Side-chain replacements in a nanobody against a helix-hairpin-helix protein

The target is a helix-hairpin-helix domain-containing protein from Pseudomonadota.

Target sequence: TELRTRAKDALLTMEIAREEKVEEVSQDLRELEGVTPELLAKLADGGIHTRDDLADLAVDELVELSGLDEAAARALIIKAREHWFK

Starting nanobody, numbered sequentially along the chain: QVQLQESGGGLVQAGGSLRLSCAASGHTSSIRVTGWFRQAPGKEREFVGAIMKSDGMTSYADSVKDRFTISRDNAKNTVYLEMNNLKPEDTAVYYCAAPDRPSGILRPVEAYAYWGQGTQVTVSS

Co-folded model of the target and the binder:
Amino acid sequence: TELRTRAKDALLTMEIAREEKVEEVSQDLRELEGVTPELLAKLADGGIHTRDDLADLAVDELVELSGLDEAAARALIIKAREHWFK
Amino acid sequence: QVQLQESGGGLVQAGGSLRLSCAASGHTSSIRVTGWFRQAPGKEREFVGAIMKSDGMTSYADSVKDRFTISRDNAKNTVYLEMNNLKPEDTAVYYCAAPDRPSGILRPVEAYAYWGQGTQVTVSS
Repeated sequence: TELRTRAKDALLTMEIAREEKVEEVSQDLRELEGVTPELLAKLADGGIHTRDDLADLAVDELVELSGLDEAAARALIIKAREHWFK
Repeated sequence: QVQLQESGGGLVQAGGSLRLSCAASGHTSSIRVTGWFRQAPGKEREFVGAIMKSDGMTSYADSVKDRFTISRDNAKNTVYLEMNNLKPEDTAVYYCAAPDRPSGILRPVEAYAYWGQGTQVTVSS
């Protein structure tokens, strides 16, 4: 029906918009160890597009945005910050 | 737009301790990292350590690791450098600094846009 088609179109539109946000992330963020495709999508949705964007987060902000536990979020942020202090 | 001012320098005997302060004013909400640097006579300015405003994580140069501690008081917009077990080699003008935006590398002096005037630390033997 037309209602069913419109609901399907809305879901597809949302998926395309999500994919476009993920495509905007920088290569340095994609290549960071521990950043899975699911995590990358959550980061992109939250406006985190570069490794430096991730490194700027406080640990609790990453927990809220990603759903990672605190230890995993802390480890990822420490890793993201490594290039700042080489 | 951001002003930084160090204080707390002075003369101290080897083995002693000293605490420096870095007070920030102006657009302090834009400060995400505060770095400490030092410049000994005849040498280039070198990285000492840095602290993240958001969560207080720190990084240190190997030469000062375990002797120096950086802390912050966000309510006062002040960062501290606690220097313990001081050595004559620590004699230098100490500077605090902040970048105007995040960069990929924060140890080089070129990463920092805002600088204090510096405070002299002299360690006598």

All complexes described here are computer models, and every binding outcome is a prediction drawn from them, not a measurement.

Round 1. The predicted verdict on D55E with S103T is reduced binding. In the parent, the best design so far, D55 of CDR2 forms a salt bridge with target R81, while S103 of CDR3 grazes target D52 and W84. Both replacements are conservative, yet the variant finds no reliable pose, and the contacts do not say why.

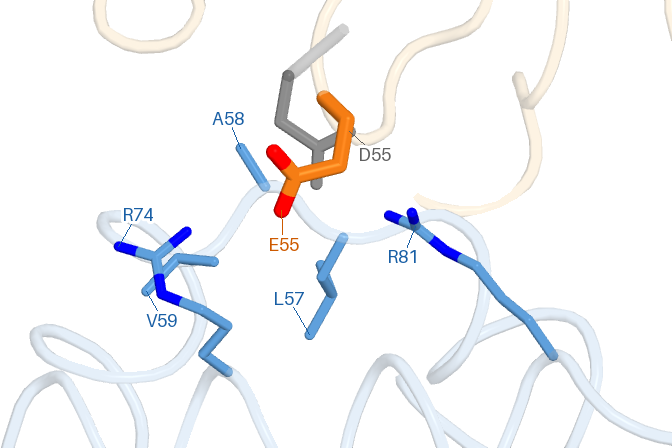
D55E near target V59, R74 and R81, with the old side chain gray, the new one orange and target residues blue. In every panel, a dashed line is a polar contact in that particular model; the description keeps to bonds found in a majority of the models.

Round 2. The A50P, D55Y variant is a weaker predicted binder than the parent. A50 in CDR2 rests against target F85, and proline may distort the strand that holds it there. Tyrosine at 55 gives up the charge that pairs with target R81. Either could explain why no convincing complex emerges.

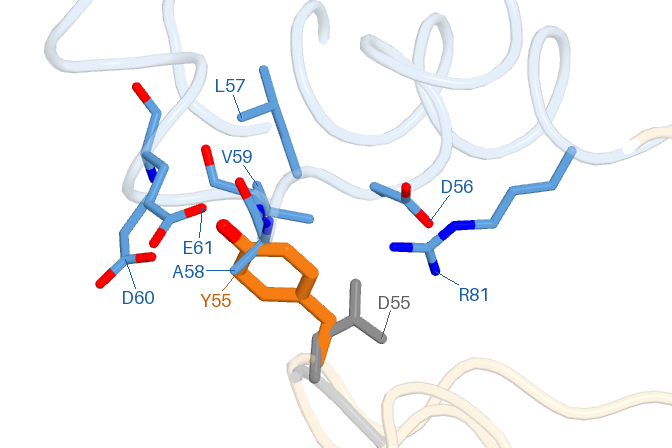
D55Y, overlaid on the earlier pose, near target V59, E61 and R81.

Round 3. Following L106F and R107K, the nanobody is expected to bind less tightly. These CDR3 residues grip the target's C-terminal end: L106 lies against target W84 and F85 and shares a backbone hydrogen bond with W84, while R107 contacts target F85 and K86 and hydrogen-bonds to the F85 backbone. The variant's placement is uncertain, suggesting that keeping hydrophobicity and charge is not enough when shapes change.

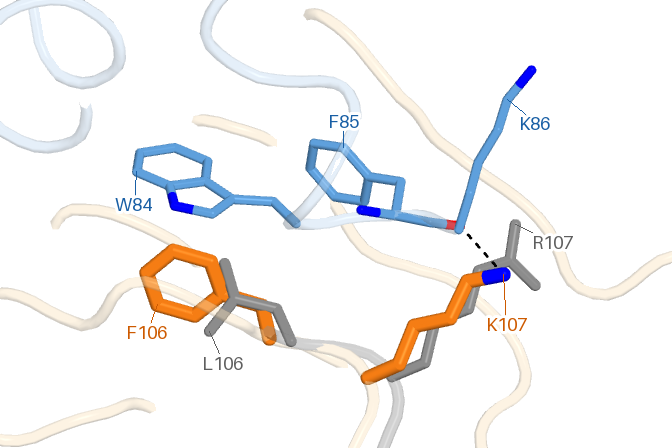
L106F and R107K beside target W84, F85 and K86.

Round 4. Introduced together, S54F and P102L compromise the predicted affinity. S54 in CDR2 only brushes target D56, A58 and R81, and P102 in CDR3 brushes target D56 and W84. The larger hydrophobic side chains yield no dependable pose. They may suit this partly charged surface poorly, or CDR3 may need proline's rigidity.

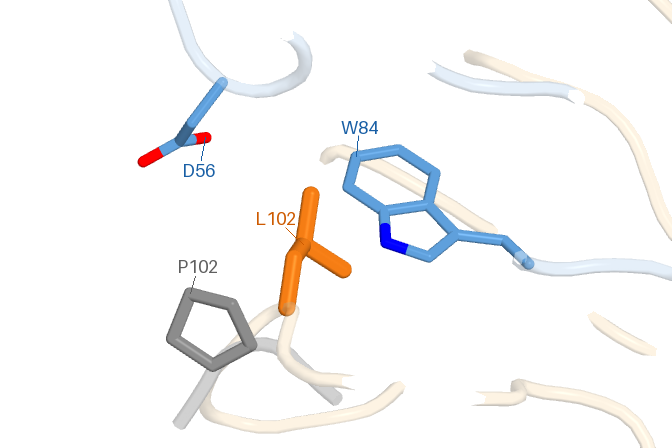
P102L beside target D56 and W84.

Round 5. Under D55E and I105N, modeled binding is better. Where D55 pairs with target R81, the longer E55 reaches target R74 for a salt bridge and lies against it and target V59. Position 105 in CDR3 stays peripheral, its light contact with target H83 and W84 extending to F85 and K86. Elsewhere, binder V33 meets target W84, binder M52 meets target F85, and binder S54 gains a backbone hydrogen bond to target R81. Since D55E also appears in round 1, its effect seems to depend on its partner. This variant becomes the parent.

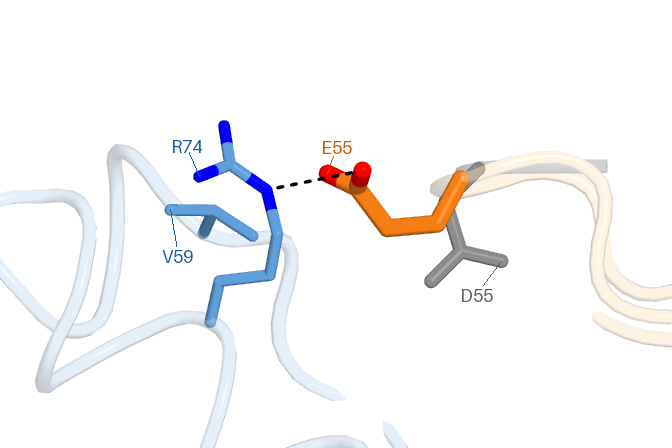
D55E beside target V59 and R74, with the old binder overlaid on the new pose.

Round 6. For S59G with G104V, the computed verdict is greatly reduced binding. S59 in CDR2 touches target F85, and glycine removes that side chain. G104 in CDR3 hydrogen-bonds through its backbone to target D52, a close approach that branched valine may obstruct. No trustworthy pose remains to separate these effects.

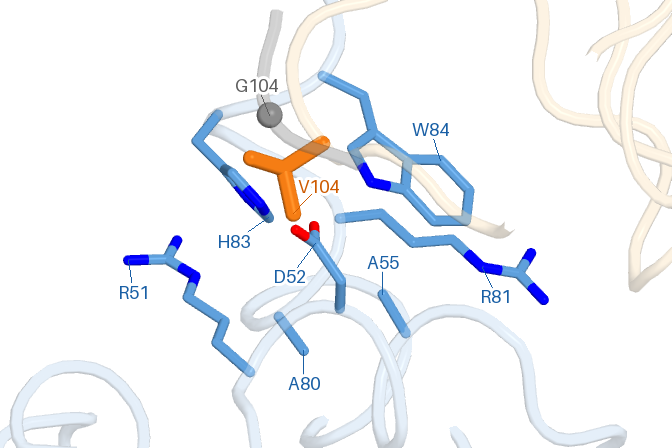
G104V, overlaid on the earlier pose, near target D52, H83 and W84.

Round 7. The variant carrying S59W and P102K is predicted to be a weaker binder than the parent. Tryptophan may be too large for the place S59 occupies beside target F85. Lysine could in principle pair with target D56, but it displaces a proline that now sits against target D56 and W84. The model cannot settle on an arrangement.

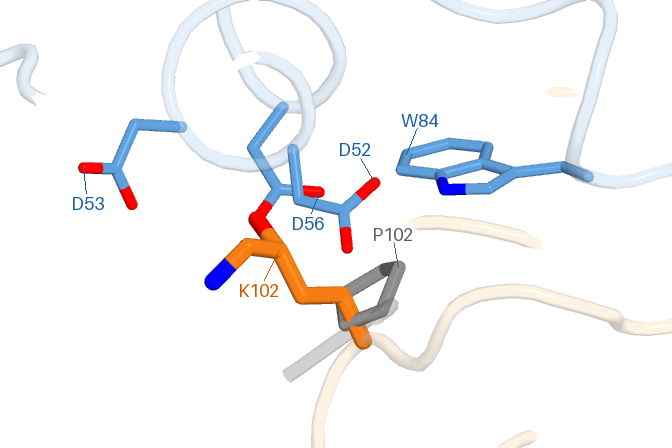
P102K near target D52, D53, D56 and W84.

Round 8. Following V33L and M52Y, the nanobody is predicted to bind far more tightly. In CDR1, V33 touches only target W84, whereas the longer leucine also reaches F85. In CDR2, M52 lies against target R81, W84 and F85. Tyrosine keeps the first two and adds target D56, hydrogen-bonding to both its side chain and its backbone. A ring for packing, tipped with a hydroxyl, plausibly suits this boundary between aromatic and acidic surface.

Binder E55 meanwhile moves from target R74 to a salt bridge with R81 and a hydrogen bond to the V59 backbone. Binder R32 loses its packing against target D56, and binder S54 its hydrogen bond. Both replacements are carried forward.

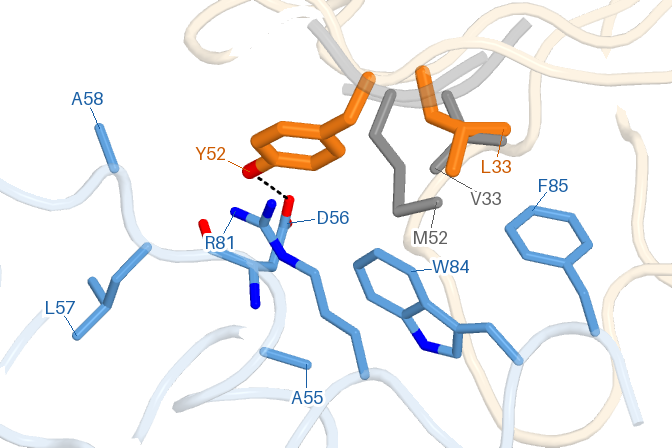
V33L and M52Y near target D56, R81, W84 and F85.

Round 9. Placed in the new parent, G104L and N105W severely compromise the computed affinity. N105 merely skims target H83, W84 and K86, so there is little sign of a pocket for tryptophan. Leucine adds bulk where the G104 backbone meets target D52. As in round 6, glycine is gone and no credible pose is found.

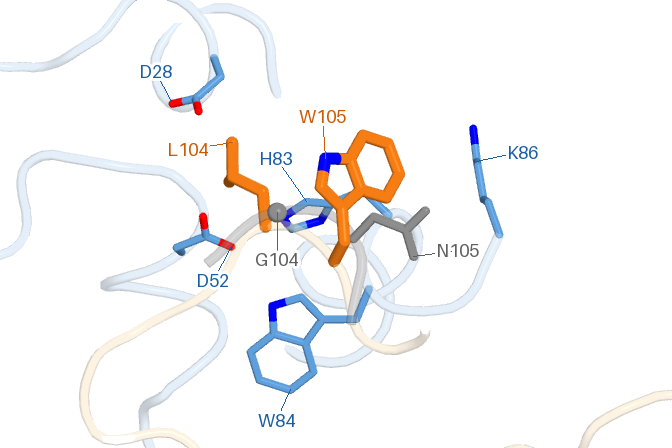
G104L and N105W, overlaid on the earlier pose, near target D52, H83, W84 and K86.

Round 10. Under G104P and L106M, predicted binding is much worse. Proline has no backbone NH and restricts the loop's shape, which could break the bond to target D52. Methionine is more flexible than the leucine seated on target W84 and F85. The pose is unresolved, so either may be responsible.

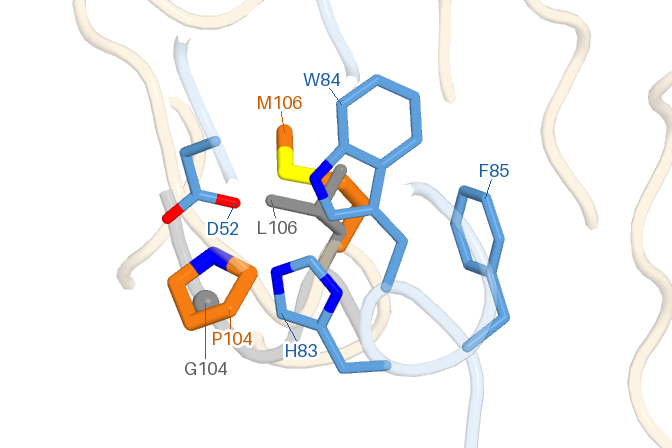
G104P and L106M, overlaid on the earlier pose, near target D52, W84 and F85.

Round 11. The modeled verdict on L33G with S54P is sharply reduced binding. Glycine strips away the side chain that covers target W84 and F85. S54 has only a glancing contact with target A58, but proline could bend CDR2 between Y52 and E55. The variant has no well-defined position on the target.

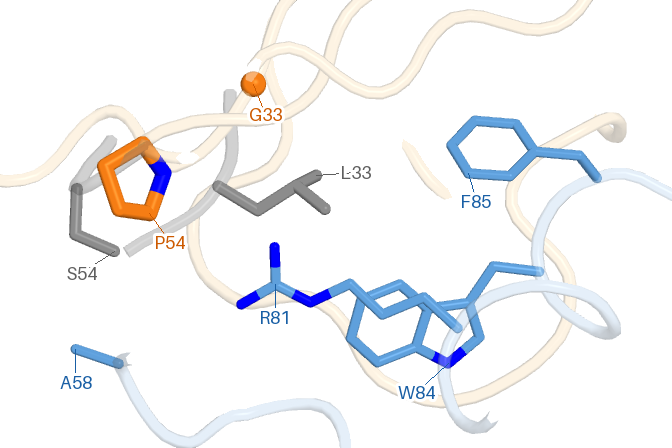
L33G and S54P near target A58, R81, W84 and F85.

Round 12. The Y52L, L106P variant is expected to be a far weaker binder than the parent. Leucine at 52 cannot make tyrosine's hydrogen bonds to target D56. Proline at 106 reduces the surface offered to target W84 and F85 and may disrupt the backbone pairing with W84. With two anchors altered, no reliable complex forms.

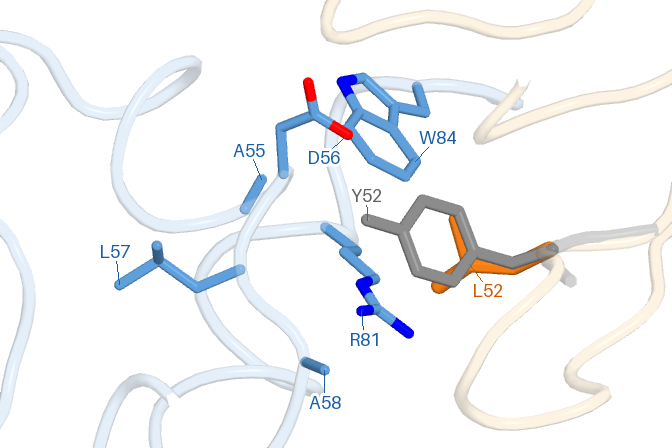
Y52L, overlaid on the earlier pose, near target D56, R81 and W84.

Round 13. After E55L and G104E, the nanobody is predicted to bind much less tightly. Leucine can reproduce neither the salt bridge from E55 to target R81 nor its hydrogen bond to target V59. Glutamate at 104 brings both bulk and a like charge toward target D52. The pose is again uncertain, and every replacement of G104 so far accompanies a large loss.

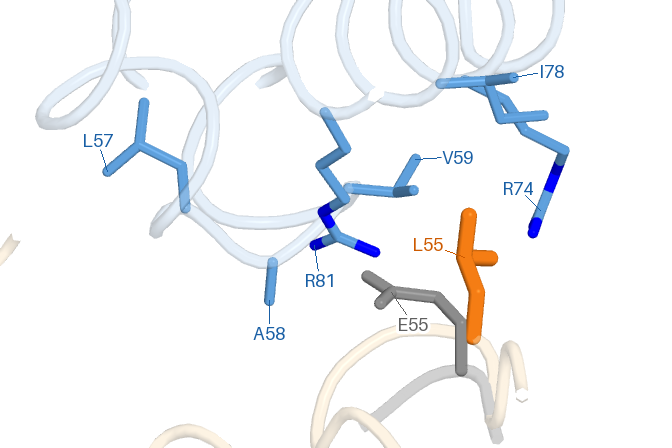
E55L, overlaid on the earlier pose, near target V59, R74 and R81.

Round 14. Introduced into the parent, K53L and S103T improve the predicted affinity. Neither lysine nor leucine at CDR2 position 53 keeps steady contact with the target, and T103 grazes target D52 just as serine does. The contacts therefore do not explain the gain. S103T is also part of the weaker variant in round 1, another sign that context matters. This variant becomes the parent.

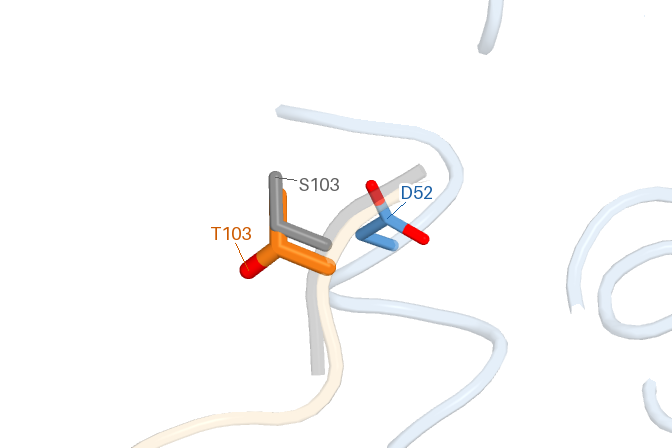
S103T beside target D52.

Round 15. With E55N and L106W, modeled binding is far worse. Asparagine is shorter than glutamate and neutral, so it cannot form the salt bridge to target R81. Tryptophan may overcrowd the place leucine fills against target W84 and F85. No convincing pose survives to distinguish the two.

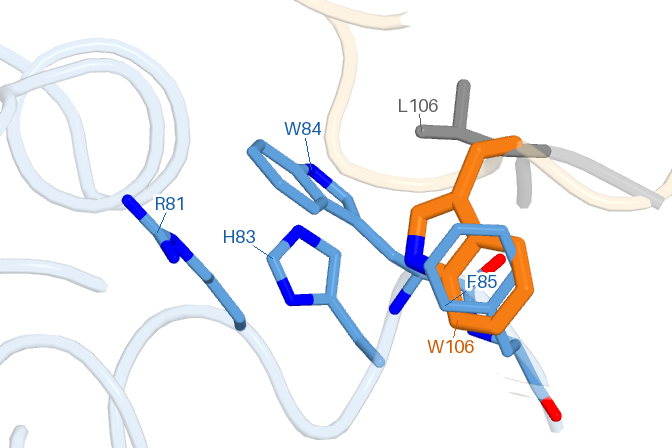
L106W, overlaid on the earlier pose, near target R81, W84 and F85.

Round 16. The predicted verdict on Y52M with T103S, both returns to starting residues, is greatly reduced binding. M52 still lies against target R81 and W84, but the packing and both hydrogen bonds with target D56 disappear. Position 103 grazes target D52 either way. The missing hydroxyl is thus the likelier cause, although the serine may contribute.

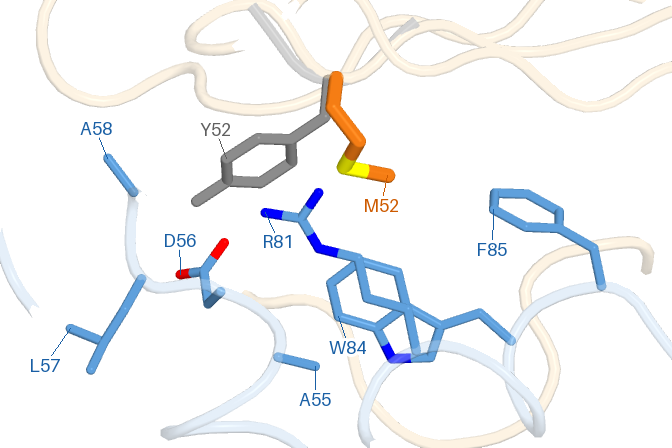
Y52M near target D56, R81 and W84.

The best design is the round 14 variant, which carries V33L, M52Y, K53L, D55E, S103T and I105N. It is predicted to bind far better than the starting nanobody, with a confidently modeled interface.

Final sequence: QVQLQESGGGLVQAGGSLRLSCAASGHTSSIRLTGWFRQAPGKEREFVGAIYLSEGMTSYADSVKDRFTISRDNAKNTVYLEMNNLKPEDTAVYYCAAPDRPTGNLRPVEAYAYWGQGTQVTVSS

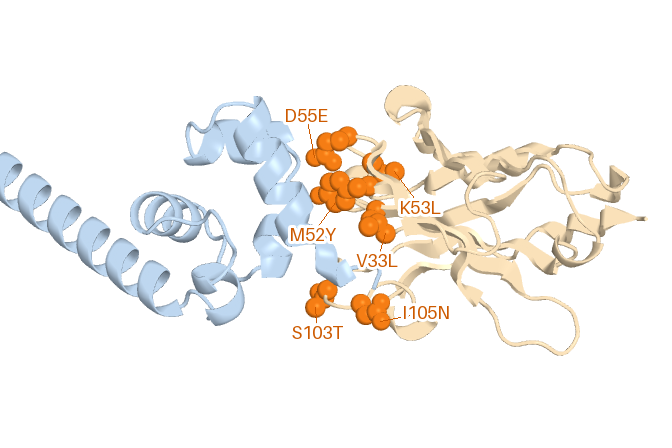
The whole final complex, with the target pale blue, the binder pale orange and side chains that differ from the start as orange spheres.

For this target, the predictions favor a close-fitting, largely hydrophobic cradle around its W84 and F85. Binder L33, Y52, P102 and L106 cover the tryptophan, while framework F47, small A50 and S59, and L106 and R107 surround the phenylalanine. Polar contacts complete the site: tyrosine at 52 hydrogen-bonds to target D56, glutamate at 55 pairs with target R81, and binder R32 and R101 meet target acids, D56 and E61 for the former and D53 for the latter. CDR3 adds backbone bonds from G104 to target D52 and from L106 to target W84.

Because replacements come in pairs, individual preferences remain inferences. With that caution, the models argue against any side chain at 104, replacing L106 or P102, stripping the side chain from 33, losing the hydroxyl at 52 or the charge at 55, and adding prolines or bulky aromatics at the tested positions around these anchors.